Substitutions in a minibinder against a bacterial DUF3168 domain-containing protein

The binder covers a surface of beta strands and adjoining loops on a bacterial DUF3168 domain-containing protein, where exposed aromatic rings and leucines lie among polar and charged side chains.

Target sequence: MTAPGDLQQALFLRLKSDASLSALLGGAGLLERATDNVAFPYVTSGQTSAFDWDTGAENNDDQLITLHVWSKAHGEAETRAIMDAIKARLAGAVLVIGPRGQTRLSLEFSEARYDEELLVHHGLLRFRALTQENA

The starting design is a helical minibinder of 91 residues: MEEFKRRFFEYLYEEIAESLPGLTEEEKEALREALYELVMSAKSKEELKRIEADIFAELELFRHLVPPEQFKAVVLPRIMRLIERKLRAMR

In silico complex, binder last:
């Protein structure tokens, strides 16, 4: 029922309005899709899960959406600060998507990792988005 | 659970294959075999969700960290190694 692009857009609009996250990212670091020449640190949207995890639930859209934090700072502090700001803004939030739909966000998990091949810190946050459309 | 996992396997394989253009038939078969074993070894929905998230994280490299012409050469081996590591952890 809810298109994955609509959820992604609403999620990024909510993140763009947060002053703490904006200060950490320097204004230009929140990207729905990565482009060349983006400066670290930044946040991108990952691929949304299109699998039906809750078989048989009618009128409920259950989506898993992922955000990625990318940082080349020394140590994990920058990555974790950005992840914490994202969690504070999104976990437990209720978004209005479309004319009469509401989406509740909950954090499924998060993890900070270092990629030794690419020499980059990577924060992974996965949210469950449960959408119930008005009849 | 077995039918649920089979549907998830088919779904996830297609997502990977769509993201990695130019797979040879041999590469497709190797990926299919390894992924099937991993998915069927999972013991919970939580493990399946984590498998998906970790694989999608590797595919995100295609988006902005790896040039498109090098994408398969970089990402496919990383996915195959990820699958192997997860299988070893399940033993």
């Amino acid at each position: 029922m809810t298109a994955p692009g609509d959820l992604q857009q609403a999620l990024f609009l909510r993140l763009k309005s947060d002053a703490s996250l904006s200060a950490l990212l320097g204004g230009a670091g929140l990207l729905e899709r990565a482009t060349d020449n983006v400066a670290f640190p930044y946040v991108t949207s990952g691929q949304t899960s299109a699998f039906d995890w809750d078989t048989g639930a009618e009128n409920n859209d259950d989506q898993l959406i992922t955000l990625h934090v990318w940082s080349k700072a020394h140590g994990e502090a920058e990555t974790r600060a950005i992840m914490d700001a994202i969690k504070a803004r999104l976990a437990g939030a209720v978004l209005v998507i479309g004319p009469r739909g509401q989406t509740r966000l909950s954090l499924e998990f998060s993890e900070a990792r270092y990629d030794e091949e690419l020499l980059v810190h990577h924060g992974l946050l996965r949210f469950r988005a449960l959408t119930q459309e008005n009849a | 659970m077995e039918e649920f996992k089979r549907r998830f396997f088919e779904y996830l394989y297609e997502e990977i294959a769509e993201s990695l253009p130019g797979l040879t038939e041999e590469e497709k078969e190797a990926l299919r075999e390894a992924l099937y074993e991993l998915v069927m070894s999972a013991k919970s929905k939580e493990e399946l969700k984590r498998i998906e998230a970790d694989i999608f994280a590797e595919l995100e490299l295609f988006r902005h960290l790896v040039p498109p012409e090098q994408f398969k050469a970089v990402v496919l081996p990383r996915i195959m190694r990820l699958i192997e590591r997860k299988l070893r952890a399940m033993r």

All complexes described here are computer models, and the binding outcomes drawn from them are predictions rather than measurements. Each variant is built on, and compared with, the best design so far, called the template.

1. R78H, in binder helix 4, is predicted to bind much worse. Arg78 forms salt bridges with target Asp115 and Glu117, whereas histidine makes only a hydrogen bond to Glu117, and binder Arg81 loses its own bridge to that residue. A shorter, mostly neutral side chain probably serves this acidic patch poorly.

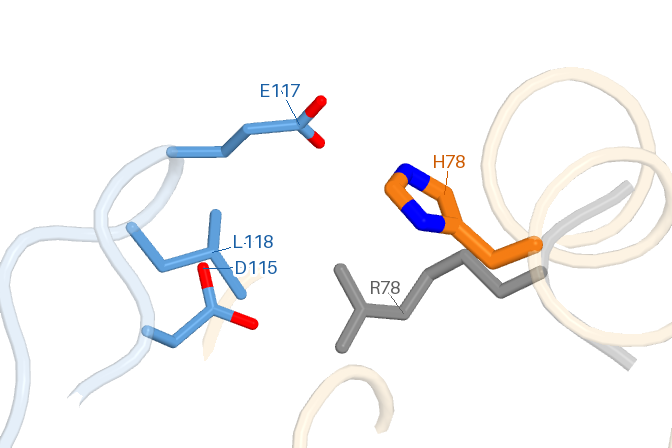
R78H beside target Asp115, Glu117 and Leu118, with the old side chain gray, the new one orange and target residues blue. Only one of the repeated predictions is pictured each time, with dashes for its possible hydrogen bonds; some don't hold up in repeat predictions, and the text doesn't count them.

2. With E15L/F56W/L61Y/L65I, the modelled interface deteriorates. Binder position 15 loses its hydrogen bond to target Gln47, and position 65 no longer rests against target Trp70 and Leu118. The new Trp56 still meets target Gln47, and Tyr61 reaches Trp70. The lost contacts may outweigh the gains, though no single substitution can be blamed.

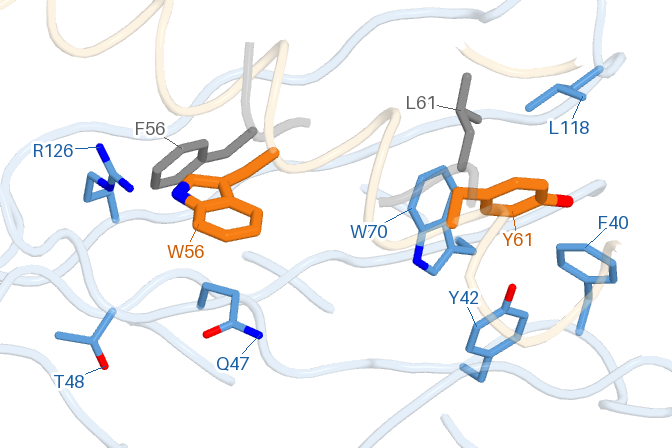
L61Y and F56W among target residues including Gln47, Trp70 and Leu118.

3. E15K/A17K/K49M/A57S is predicted to improve binding. In binder helix 3, Ser57 adds a hydrogen bond to target Arg113, while Met49 preserves lysine's packing against target Trp53 and Leu64. In helix 1, Lys15 only grazes target Gln47, and Lys17 makes no lasting contact. The new bond and an uncharged side chain on a nonpolar patch may both help. All four substitutions enter the template.

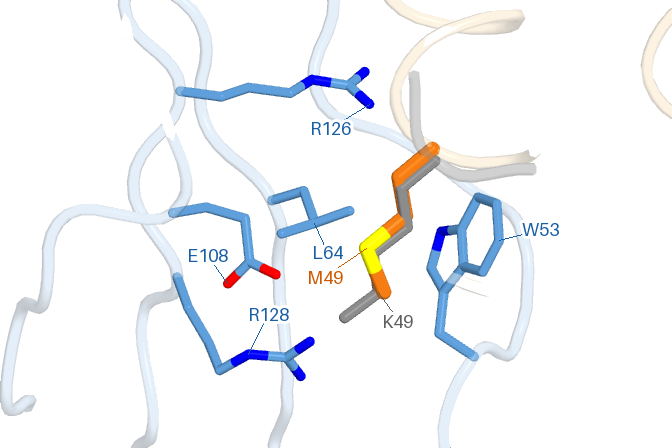
K49M with target Trp53, Leu64, Glu108, Arg126 and Arg128.

4. E69A leaves predicted binding about the same. Neither side chain at this helix 4 position steadily touches the target, which likely explains the indifference. The template keeps Glu69.

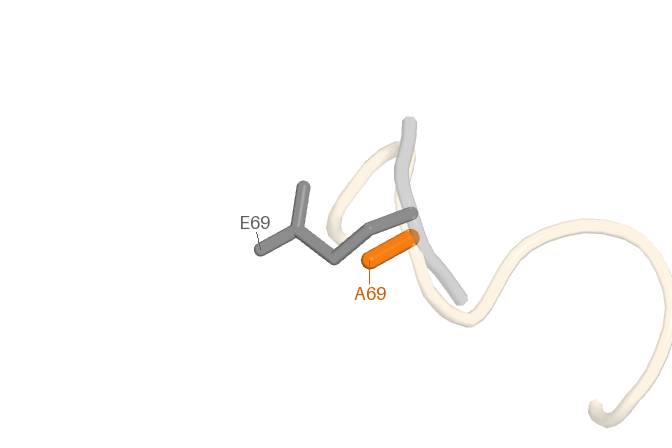
E69A, with no target residue near enough to draw.

5. S57D/L65V/R78E/R81L is predicted to weaken binding greatly. The variant cannot be placed reliably, so its contacts are unknown. It removes both arginines that pair with target Glu117 and puts an acid in place of one, making charge repulsion a plausible contributor.

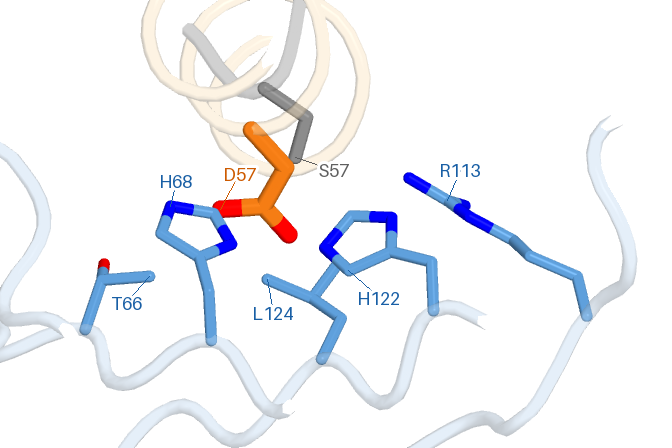
S57D, with the variant laid onto the template's pose, near target Thr66, His68 and Arg113.

6. For Y11W/K15N/R50H/D54Y, the modelled interface deteriorates sharply. Binder Trp11 still covers target Ala50 and Phe51 but lacks tyrosine's hydrogen bond to the Ala50 backbone. Binder positions 50 and 54 give up salt bridges to target Glu111 and Arg113, respectively. The new contacts of Tyr54 with target Glu111 and Leu124 apparently cannot compensate.

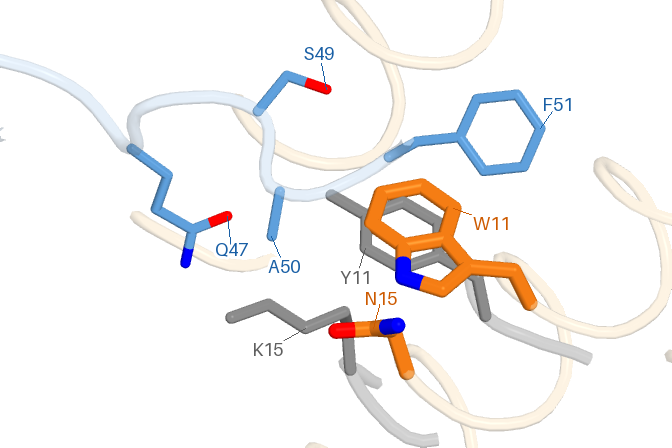
Y11W and K15N with target Gln47, Ser49, Ala50 and Phe51.

7. E60D, in binder helix 3, is predicted to strengthen binding. Aspartate retains the hydrogen bonds to target His68 and the Gln47 backbone and adds one to the Gln47 side chain. Binder Arg63 also gains a salt bridge with target Asp36. The same charge on a side chain one carbon shorter seems to fit this polar site more closely, and Asp60 joins the template.

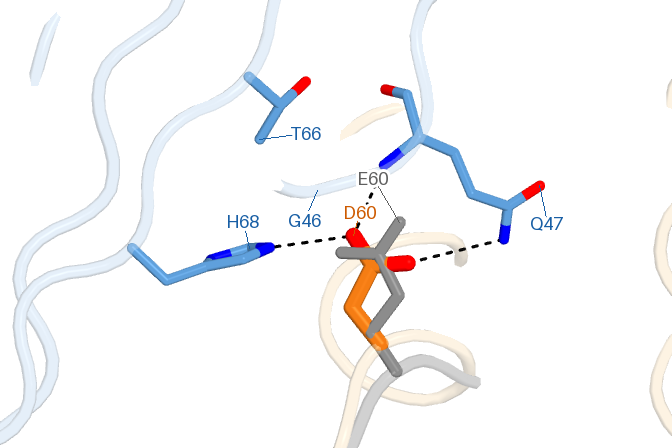
E60D with target Gly46, Gln47, Thr66 and His68.

8. K15E/R50I/D60N/R78Y is predicted to bind far worse. Binder Glu15 recovers its hydrogen bond to target Gln47, but Asn60 loses the bonds to Gln47 and His68, and Ile50 leaves target Phe109. Tyr78 offers target Asp115 and Glu117 hydrogen bonds in place of salt bridges. Neutralizing positions 60 and 78 may account for much of the decline.

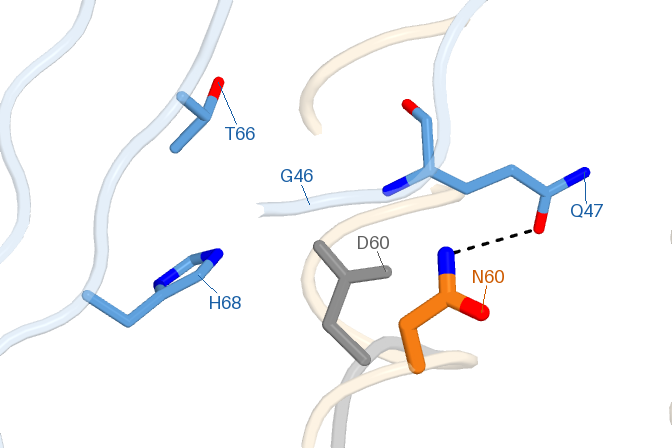
D60N with target Gly46, Gln47, Thr66 and His68.

9. R81K, in helix 4, makes little difference to predicted binding. Lysine maintains the salt bridge with target Glu117, suggesting that either positive side chain serves here. Arg81 stays in the template.

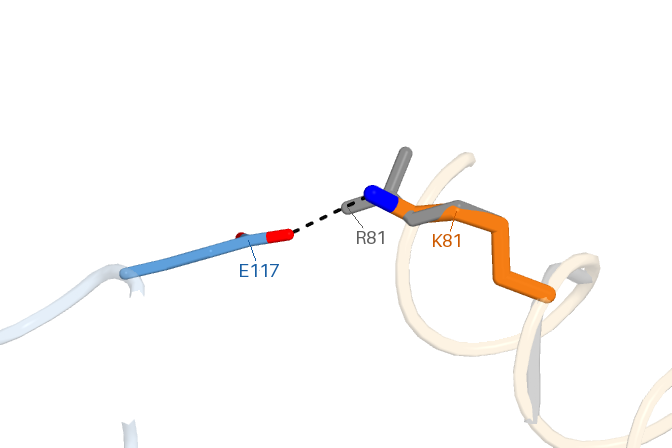
R81K beside target Glu117.

10. D60L is predicted to impair binding severely. Leucine still leans on target His68, but the hydrogen bonds to His68 and Gln47 disappear, as does the bridge from binder Arg63 to target Asp36. This lone substitution suggests that the site needs a polar partner more than hydrophobic packing.

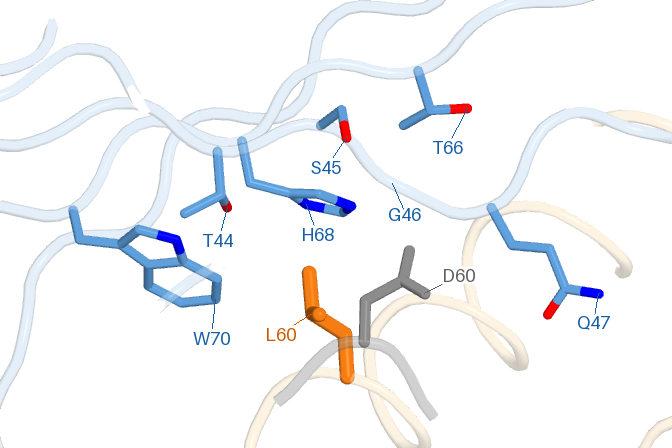
D60L among target residues including Gly46, Gln47, His68 and Trp70.

11. F4M/K15H/D54K/D60N is predicted to bind much worse. Binder Met4 extends its contacts to target Thr55 and Gly56, and His15 lies against target Gln47. Position 54, its charge reversed, switches partners from target Arg113 to Glu111. Asn60 again forfeits aspartate's hydrogen bonds, making it a suspect, although its effect is not isolated.

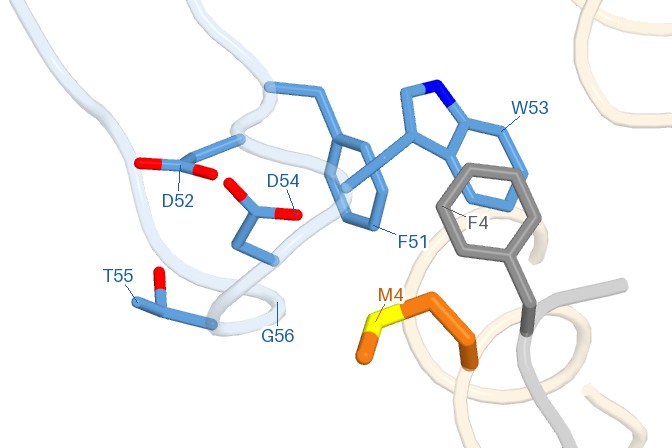
F4M with target residues including Phe51, Trp53, Thr55 and Gly56.

12. With A53Y, in helix 3, the modelled interface deteriorates markedly. Tyrosine adds target Leu124 to alanine's contacts with Phe109 and Arg126. However, binder Arg7, Met49 and Glu52 lose their packing against target Phe51, Leu64 and Ser49, respectively. The large ring probably disturbs how the surrounding helices sit.

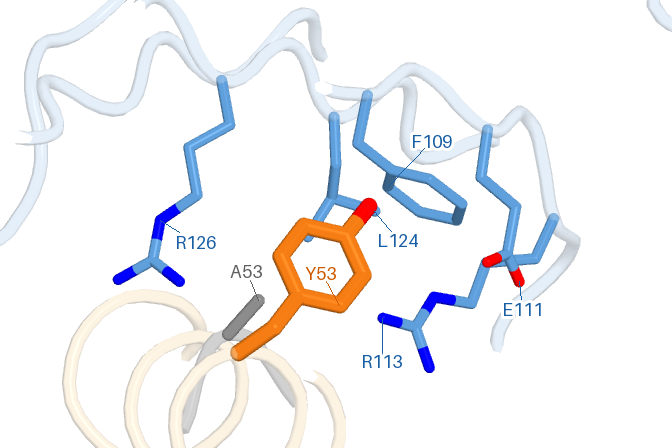
A53Y with target residues including Phe109, Leu124 and Arg126.

13. F62P, in the binder loop after helix 3, is predicted to bind better. Phenylalanine touches target Ala34 and Thr44, while proline nestles against Ala34, Tyr42 and Trp70. Its compact ring may suit these aromatic neighbours and stiffen the loop. Farther away, binder Arg50 gains a salt bridge with target Glu108, and binder Glu52 loses one with target Arg126. Pro62 is carried forward.

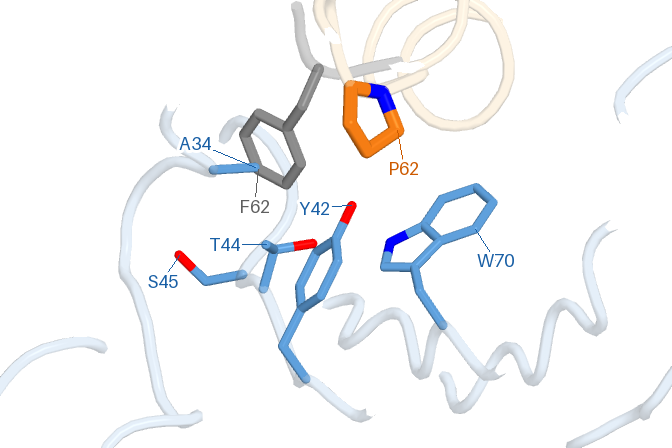
F62P with target residues including Ala34, Tyr42, Thr44 and Trp70.

14. F4L/R50K/F56L/P62A is predicted to weaken binding substantially. The binder shifts on the target, and Ala62 retains none of proline's steady contacts. Leu56 gives up packing against target Gln47 and Thr48, Leu4 no longer reaches target Thr55, and Lys50 pairs with target Glu111 instead of Glu108. Shrinking several packing side chains together may unseat the binder.

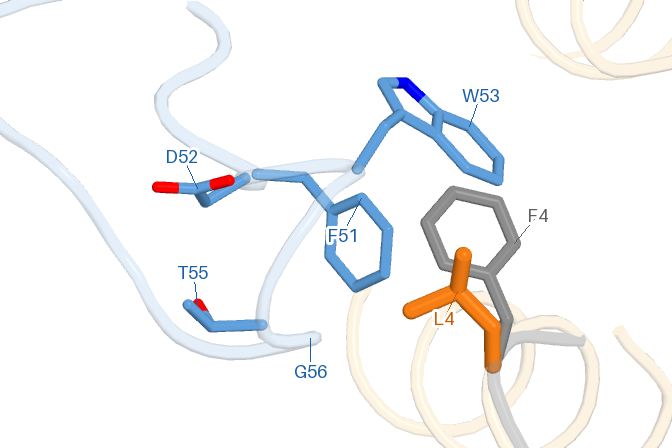
F4L, with the template laid onto the new pose, near target Phe51, Trp53 and Thr55.

15. After L61I, the modelled interface is about as good as before. This binder loop position keeps its contact with target Leu118 and loses the one with Trp70, apparently at little cost. The template retains Leu61.

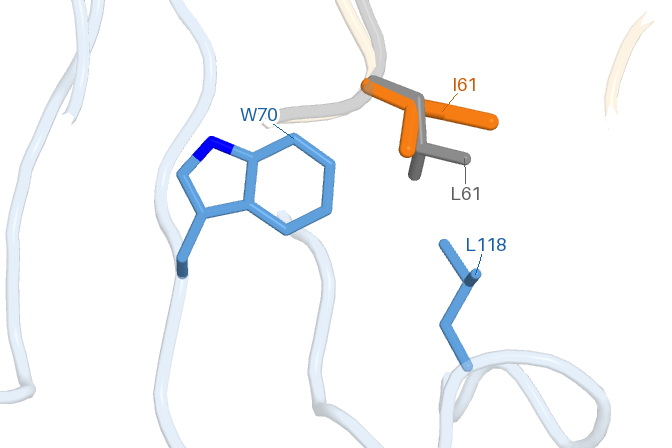
L61I with target Trp70 and Leu118.

16. L61Y is predicted to impair binding. Like isoleucine, tyrosine keeps target Leu118 and loses Trp70, so the local contacts do not explain the difference. Its bulk may be felt elsewhere, since binder Arg50 changes partners and binder Ala53 loses its backbone hydrogen bond to target Arg126.

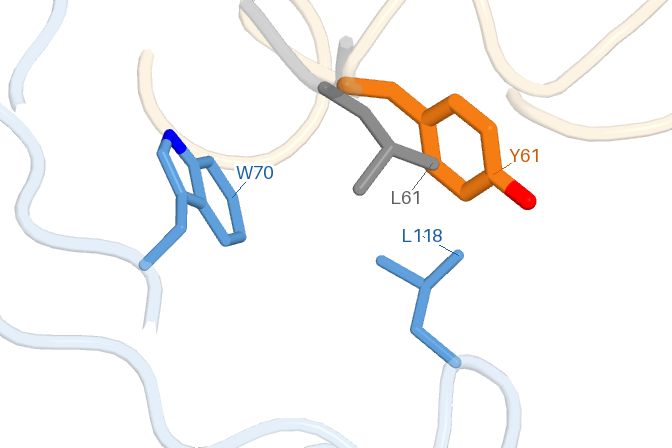
L61Y with target Trp70 and Leu118.

17. L48W/R50Q/A53Q/F56L, all in helix 3, is predicted to bind about as well as the template. Binder Trp48 stays against target Trp53, and Gln53 gains packing with target Leu64 and a hydrogen bond to Thr66. Meanwhile, Gln50 drops the salt bridge to target Glu108, and Leu56 loses target Thr48. Gains and losses may cancel, and the substitutions are not kept.

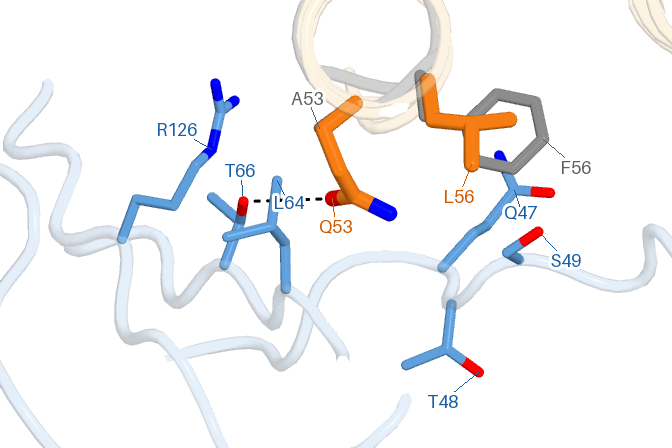
A53Q and F56L with target residues including Gln47, Leu64, Thr66 and Arg126.

18. D54W, in helix 3, is predicted to bind far worse. The template's Asp54 now pairs with target Arg126, whereas tryptophan finds no stable partner. The binder shifts, losing the contact of its Phe4 with target Phe51 and the hydrogen bond from its Tyr11 to target Ala50. Both lost charge and added bulk may contribute.

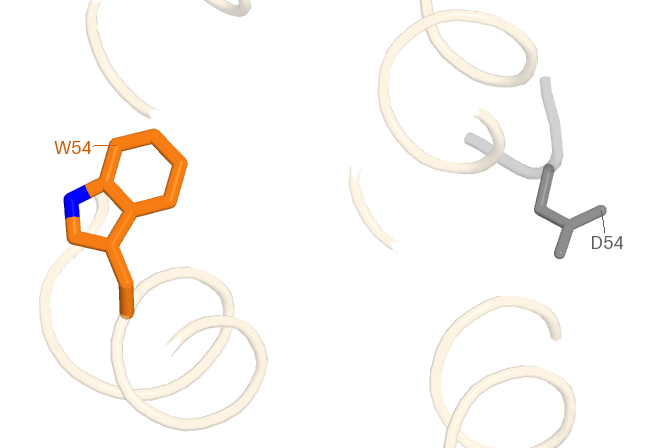
D54W, with the template laid onto the new pose and no target residue near enough to draw.

The best design is variant 13, which carries E15K/A17K/K49M/A57S/E60D/F62P and is predicted to bind far better than the starting design.

Final sequence: MEEFKRRFFEYLYEKIKESLPGLTEEEKEALREALYELVMSAKSKEELMRIEADIFSELDLPRHLVPPEQFKAVVLPRIMRLIERKLRAMR

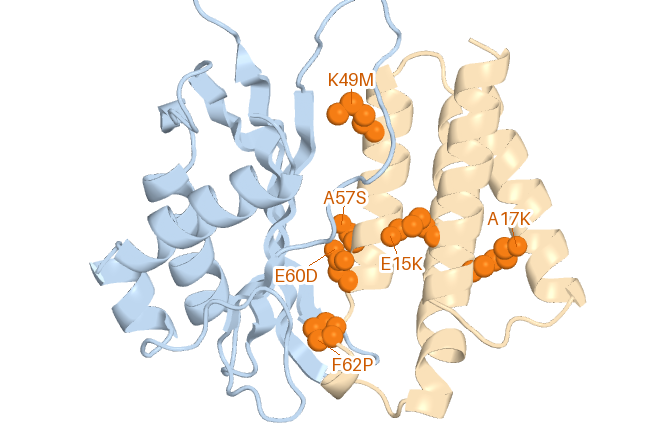
The final complex, with the target pale blue, the binder pale orange and side chains that differ from the start as orange spheres.

The predictions favor a binder with two hydrophobic contact areas flanking a polar centre. On one side, binder Phe4, Phe8, Tyr11, Leu48 and Met49 gather around target Phe51 and Trp53. On the other, the binder loop covers target Tyr42, Trp70 and Leu118, with proline favored at 62, leucine or isoleucine at 61, and Leu65 alongside. Between them, binder Phe56 rests on target Gln47 and Thr48, and aspartate is the best residue tried at 60 for bonding to target Gln47 and His68. Matching charges complete the interface, with binder Asp54 facing target Arg126, to which Ser57 also bonds, and binder Arg78 facing target Asp115 and Glu117.

The models argue against removing the charges at binder positions 54, 60 and 78, placing large aromatic rings at 53, 54 or 61, or trimming several packing side chains at once. On this surface, a new contact appears to pay off only when it costs little elsewhere in the interface.